# Antibody design review: an Acidobacteriota SHSP domain-containing protein

The target is an SHSP domain-containing protein from Acidobacteriota, possibly just one domain of it. The modelled site combines strand residues with a largely nonpolar helical patch.

Target sequence: MEQKKGTPASEAAASVERVTEPKATIKIEGQEFELDAALAQEDKTLKVVLQPHFASVENANITREVKEGKLTVTIVKRAQHKGAR

Starting antibody Fv: VH: QVQLVQSGAEVKKPGASVKVSCRASGYIFKGFYMSWVRQAPGQGLEWMGWIRISNGETDYSQKLQGRVTMTTDTSTNTVYMELRTLQSDDTAVYYCARDYPIFYGGGRTLIIAVWGQGTTVTVSS VL: DVVMTQSPLSLPVTLGQPASISCRSSQSLLHSNGNNFLNWFQQGPGQSPRRLIYKASNRYSGVPDRFSGSGSGTDFTLKISRVEAEDVGVYYCMQNLHEPHTFGGGTKVEIK

All structures and binding effects here are computed, not measured. Numbering is sequential along each chain; antibody residues carry VH or VL, and unprefixed residues belong to the target.

At the start, VH Ile102, VH Phe103 and VH Tyr104 of CDR-H3 cover the strand from Phe33 to Leu35, while VH Arg52 pairs with Asp36. VH Phe32 and VH Tyr100 rest on Leu39 and Val49, and the light chain meets Pro52 and His53. Each mutant is built on and compared with the template, the best design so far. Its swaps carry forward only if it improves on that template.

## The Pro52–His53 patch and the heavy-chain loops

With VH Tyr27Arg and VL Tyr54Arg, computed binding goes down. In the template, VH Tyr27 lies against Val48, while VL Tyr54 contacts His53 and hydrogen-bonds to the Pro52 backbone. Flexible, charged arginines may replace these rings poorly, but the mutant cannot be placed reliably, and neither swap is isolated.

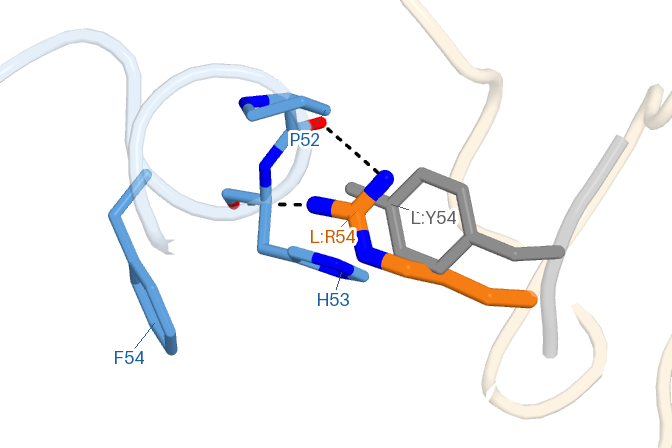
VL Tyr54Arg near Pro52, His53 and Phe54, with the old side chain gray, the new one orange and target residues blue. Dashes in these pictures mark polar contacts in a single prediction; only those that persist from model to model count as bonds in the text.

VH Arg52Lys with VL Ser61Thr is predicted to be harmless. Lysine keeps the positive charge and the salt bridge to Asp36. Where serine only grazes Gln51, threonine presses against Gln51 and Pro52 and hydrogen-bonds to their backbone. These added contacts bring no net gain, so the template stays.

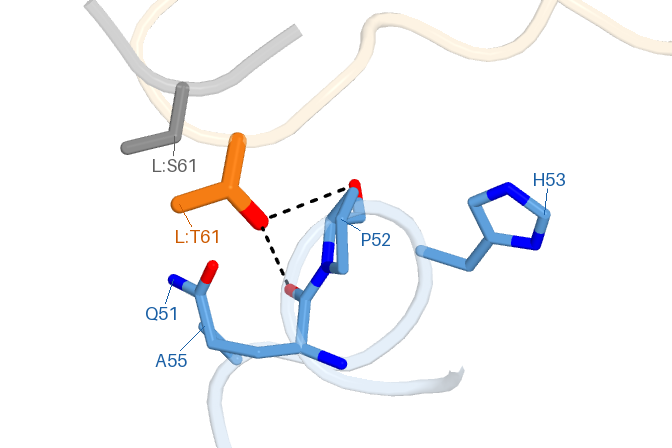
VL Ser61Thr beside Gln51, Pro52 and His53.

The mutant carrying VH Arg98Lys and VL Tyr60Phe is a poorer predicted binder. VH Arg98 originally skims Val48, and VL Tyr60 covers Pro52 and His53. Both swaps are conservative, preserving a charge and a ring respectively, yet the modelled placement becomes uncertain. The contacts do not explain why.

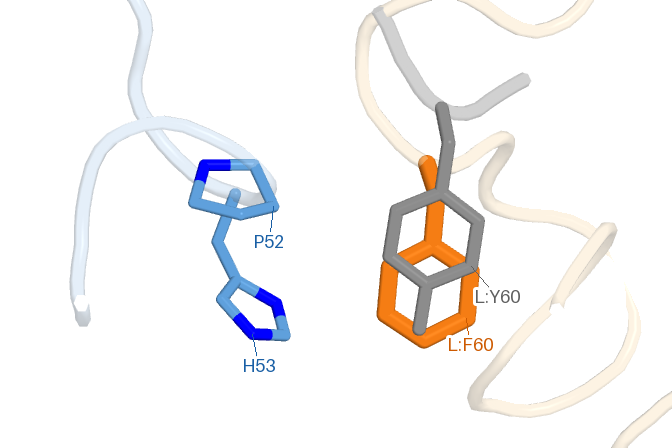
VL Tyr60Phe next to Pro52 and His53.

## CDR-H3 and its surroundings

VH Tyr27Leu with VH Ile102Tyr is predicted to bind worse. The original residues touch Val48 and Phe33 respectively, and no dependable arrangement emerges for their replacements. A tyrosine hydroxyl could be costly to bury near Phe33, although the loss could also come from the other swap.

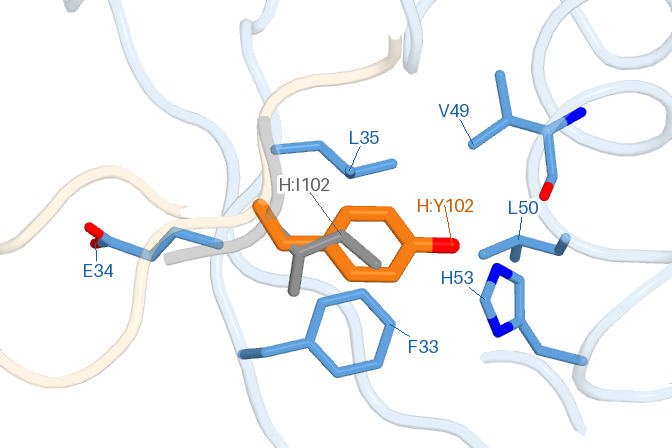
VH Ile102Tyr among Phe33, Leu35, Val49, Leu50 and His53.

Computed binding holds about level with VH Ile53Pro and VH Phe103Tyr. Like phenylalanine, the tyrosine lies across Lys23, Glu34 and Leu35 and makes a main-chain hydrogen bond with the Glu34 backbone. It adds a hydrogen bond to Asp36, and VH Ile111 settles against His53. Neither residue at VH 53 engages the target steadily. Either ring seems to serve at VH 103.

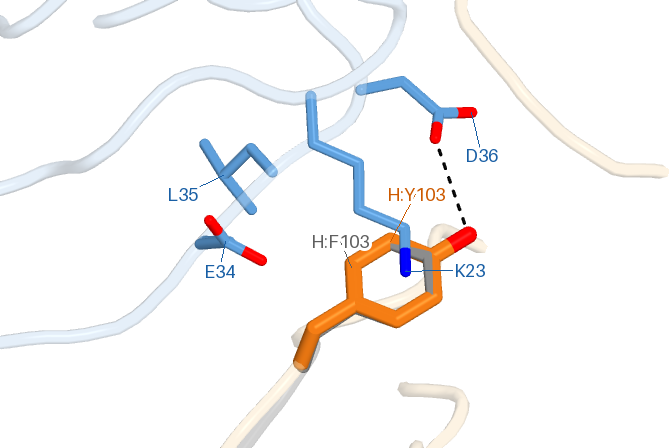
VH Phe103Tyr alongside Lys23, Glu34, Leu35 and Asp36.

With VH Arg52Leu and VH Tyr100Arg, the antibody is far less likely to bind, by the model. Leucine cannot form the Asp36 salt bridge. Arginine replaces a ring that rests on Leu39 and Val49 and hydrogen-bonds to His53 and the Val49 backbone. Losing a charge pair while bringing charge to a nonpolar patch is a plausible cause, though the mutant's geometry is unresolved.

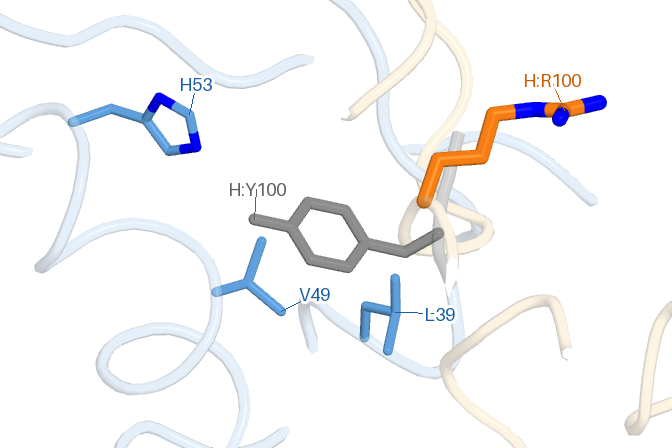
VH Tyr100Arg, laid onto the earlier design's pose, with Leu39, Val49 and His53.

VH Ile111Phe with VL Tyr60Lys leaves predicted binding about the same. The lysine retains Pro52 but gives up His53, while the phenylalanine leans on His53, which isoleucine only brushes. One ring may be compensating for the loss of another.

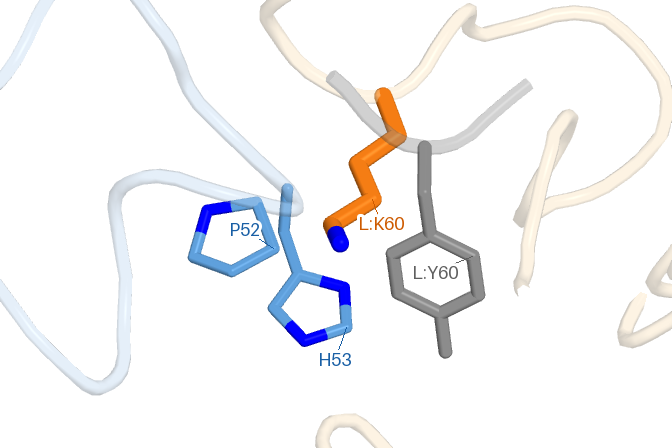
VL Tyr60Lys by Pro52 and His53.

## The strand from Phe33 to Asp36

Combining VH Gly31Asp and VH Arg52Glu is predicted to be harmful. The glycine sits at the fringe of Asp36, Ala38 and Leu39, and the arginine supplies the countercharge to Asp36. Two new carboxylates near that acid would probably be repelled, but there is no trustworthy mutant structure to confirm it.

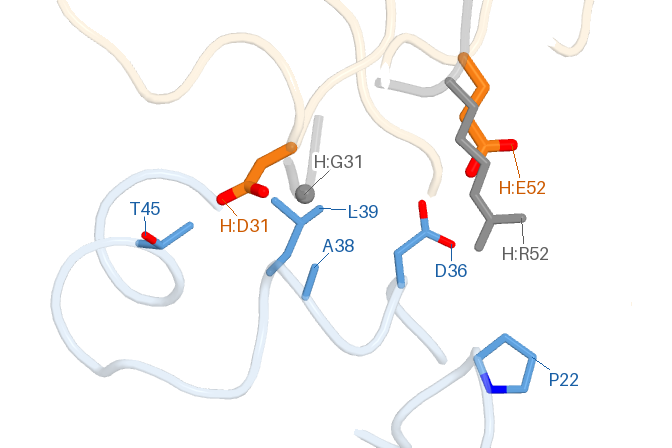
VH Gly31Asp and VH Arg52Glu around Asp36, Ala38 and Leu39.

VH Phe103Leu alone makes a poorer predicted binder. The phenylalanine spans Lys23, Glu34 and Leu35, whereas the leucine mutant has no well-defined position on the target. Leucine is hydrophobic and could make the same backbone bond to Glu34, so the broad, flat ring is probably what counts.

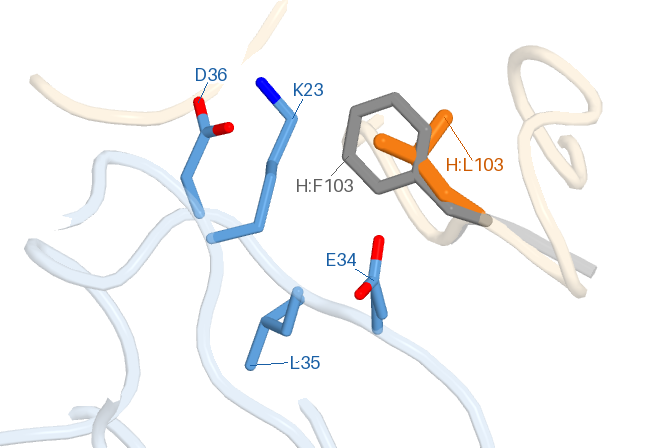
VH Phe103Leu with Lys23, Glu34, Leu35 and Asp36.

With VH Pro101Val and VH Phe103Lys, computed binding goes down. The proline has only marginal contact with Glu34 and Leu35, and the new contacts are uncertain. Lysine could in principle pair with a nearby acid, but it lacks a ring and may be repelled by Lys23. This fits an aromatic preference at VH 103, though valine may contribute.

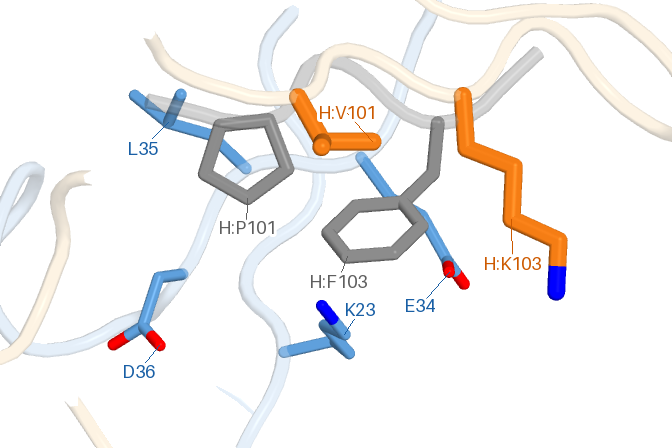
VH Phe103Lys and VH Pro101Val near Lys23, Glu34, Leu35 and Asp36.

## Between the strand and the helical patch

VH Lys30Asn with VH Ile102Phe is predicted to bind better and becomes the template. Isoleucine reaches only Phe33, whereas phenylalanine also meets Leu35, Val49, Leu50 and His53. The asparagine lightly touches Ala38 and Leu39, where lysine has no lasting contact. Filling the hydrophobic hollow between strand and helix is the likelier explanation, but this mutant does not separate the swaps.

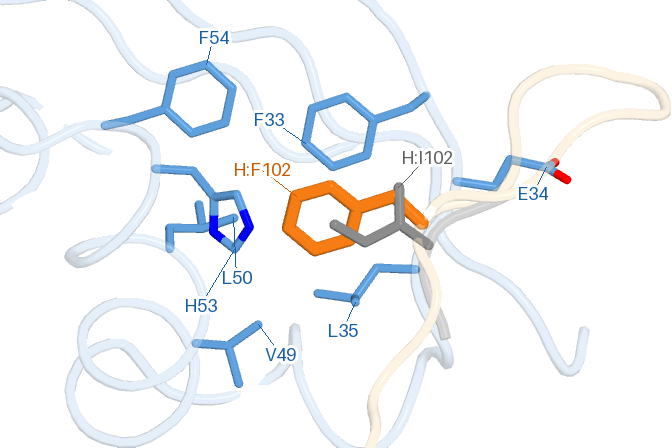
VH Ile102Phe amid Phe33, Leu35, Val49, Leu50 and His53.

On this template, VL Tyr60Leu is predicted to be harmful. Leucine keeps contact with Pro52 but loses His53. The earlier lysine mutant loses that contact without a net penalty, but it also has VH Phe111 against His53. Together they suggest that covering the histidine matters.

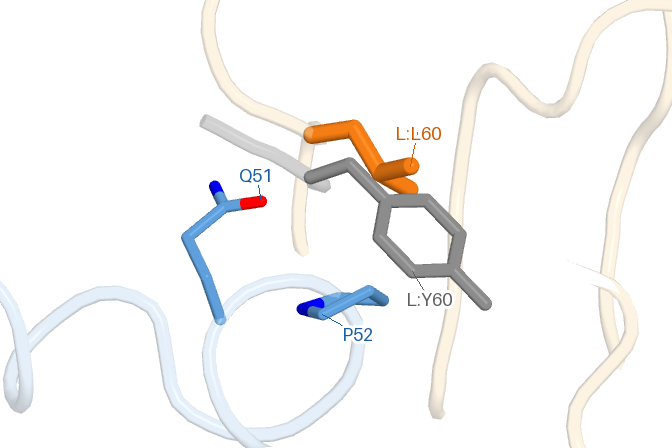
VL Tyr60Leu, with the old binder laid onto the new pose, beside Gln51 and Pro52.

With VH Pro101Ala and VH Gly106Lys, computed binding goes up sharply, and both swaps join the template. The contacts do not account for it: alanine, like proline, only skirts Glu34 and Leu35, and neither residue at VH 106 holds the target. Replacing proline and glycine changes the shapes a backbone can adopt, so loop conformation may be involved, as may the added charge.

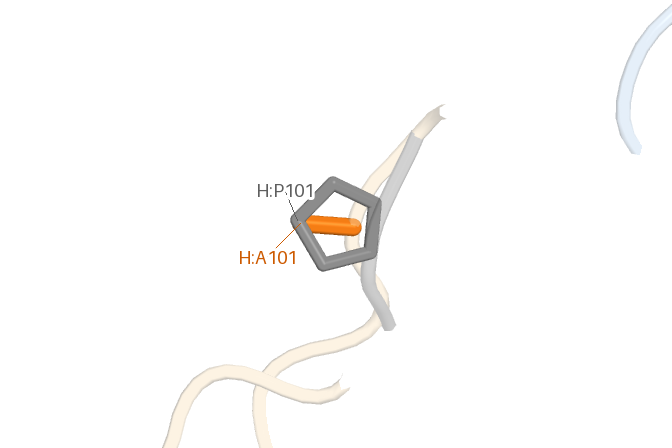
VH Pro101Ala, with no target residue close enough to draw.

VH Tyr100Ile is predicted to be harmless, and the template keeps its tyrosine. Isoleucine still touches Val49 but gives up packing against His53 and the hydrogen bonds to His53 and the Val49 backbone. Meanwhile VH Phe102 picks up Val49, a contact absent from the current template. Nonpolar packing apparently makes those hydrogen bonds dispensable.

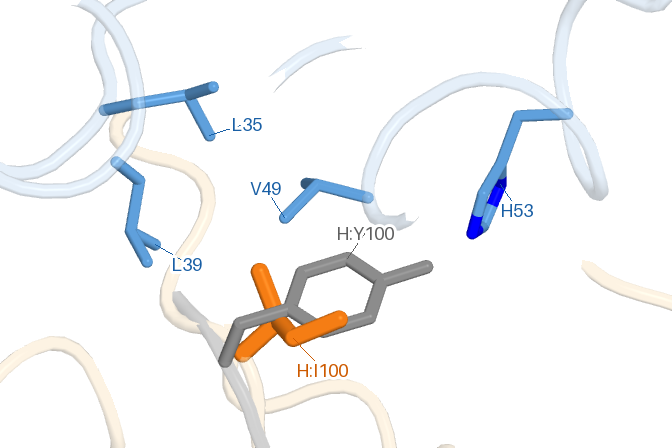
VH Tyr100Ile near Leu35, Leu39, Val49 and His53.

The VH Phe102Met mutant is less likely to bind, by the model. Methionine keeps Phe33 and His53 but misses Leu35 and Leu50. Elsewhere, VH Phe29 parts from Thr45 and VH Ile111 from His53. This single swap supports the idea that a rigid ring fills the hollow better than a slender, flexible chain.

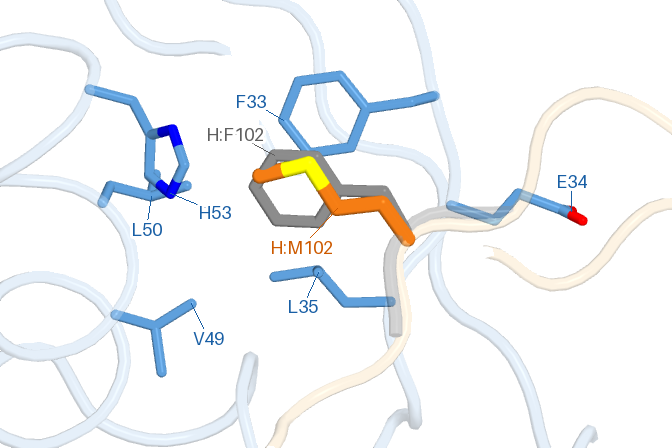
VH Phe102Met with Phe33, Leu35, Leu50 and His53.

## The rim at Lys44 and Val48

VH Tyr27Ser gives a better predicted binder and is kept. In the template, the tyrosine now lies against Lys44 rather than Val48, while serine makes no persistent target contact. Losing a contact does not itself explain a gain; perhaps a small residue lets CDR-H1 settle more comfortably. The earlier arginine and leucine mutants, each with a second swap, therefore do not establish a need for tyrosine here.

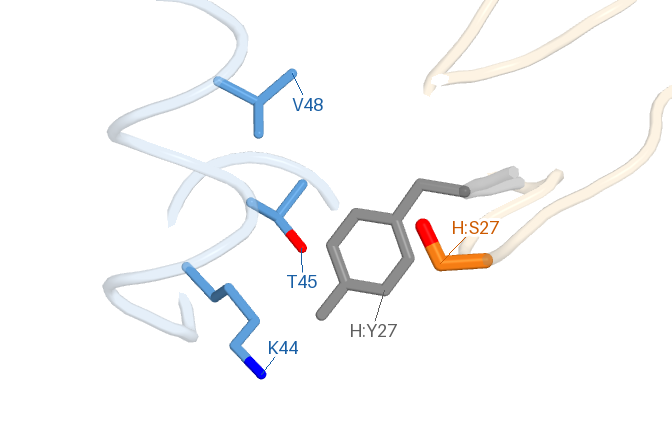
VH Tyr27Ser beside Lys44, Thr45 and Val48.

## The whole interface

The best design carries VH Tyr27Ser, VH Lys30Asn, VH Pro101Ala, VH Ile102Phe and VH Gly106Lys, with VL unchanged. It is predicted to bind far better than the start, and its interface is modelled with confidence.

Final design: VH: QVQLVQSGAEVKKPGASVKVSCRASGSIFNGFYMSWVRQAPGQGLEWMGWIRISNGETDYSQKLQGRVTMTTDTSTNTVYMELRTLQSDDTAVYYCARDYAFFYGKGRTLIIAVWGQGTTVTVSS VL: DVVMTQSPLSLPVTLGQPASISCRSSQSLLHSNGNNFLNWFQQGPGQSPRRLIYKASNRYSGVPDRFSGSGSGTDFTLKISRVEAEDVGVYYCMQNLHEPHTFGGGTKVEIK

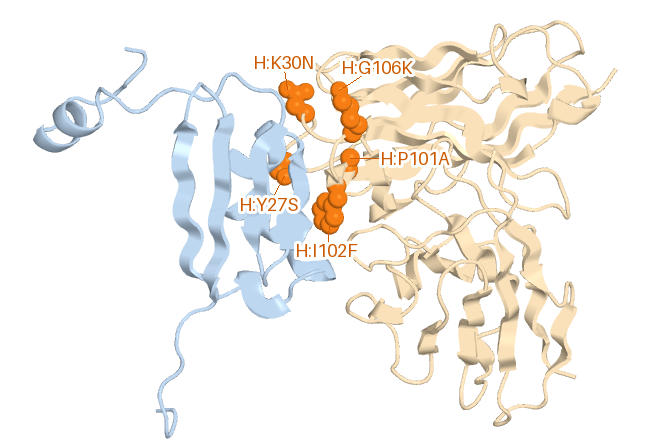
The final complex, with the target pale blue, the antibody pale orange and side chains that differ from the start as orange spheres.

The predictions favor an aromatic core in CDR-H3: phenylalanine at VH 102 among Phe33, Leu35, Leu50 and His53, and phenylalanine or tyrosine at VH 103, whose backbone pairs with Glu34. VH 100 accepts tyrosine or isoleucine against Val49, and VH 52 accepts arginine or lysine opposite Asp36. The predictions also favor keeping Pro52 and His53 covered by VL Tyr54 and VL Tyr60, with VH Ile111 helping at the histidine. VH Phe32 and VH Tyr104 complete the interface but are untested.

Away from the direct contacts, the favored choices are serine at VH 27 and the pairing of VH Ala101 with VH Lys106. The predictions argue against giving up the rings at VH 102 and VH 103 or uncovering His53. With less certainty, because the evidence comes from paired swaps, they also discourage acids near Asp36, tyrosine at VH 102, and arginine at VH 100 or VL 54.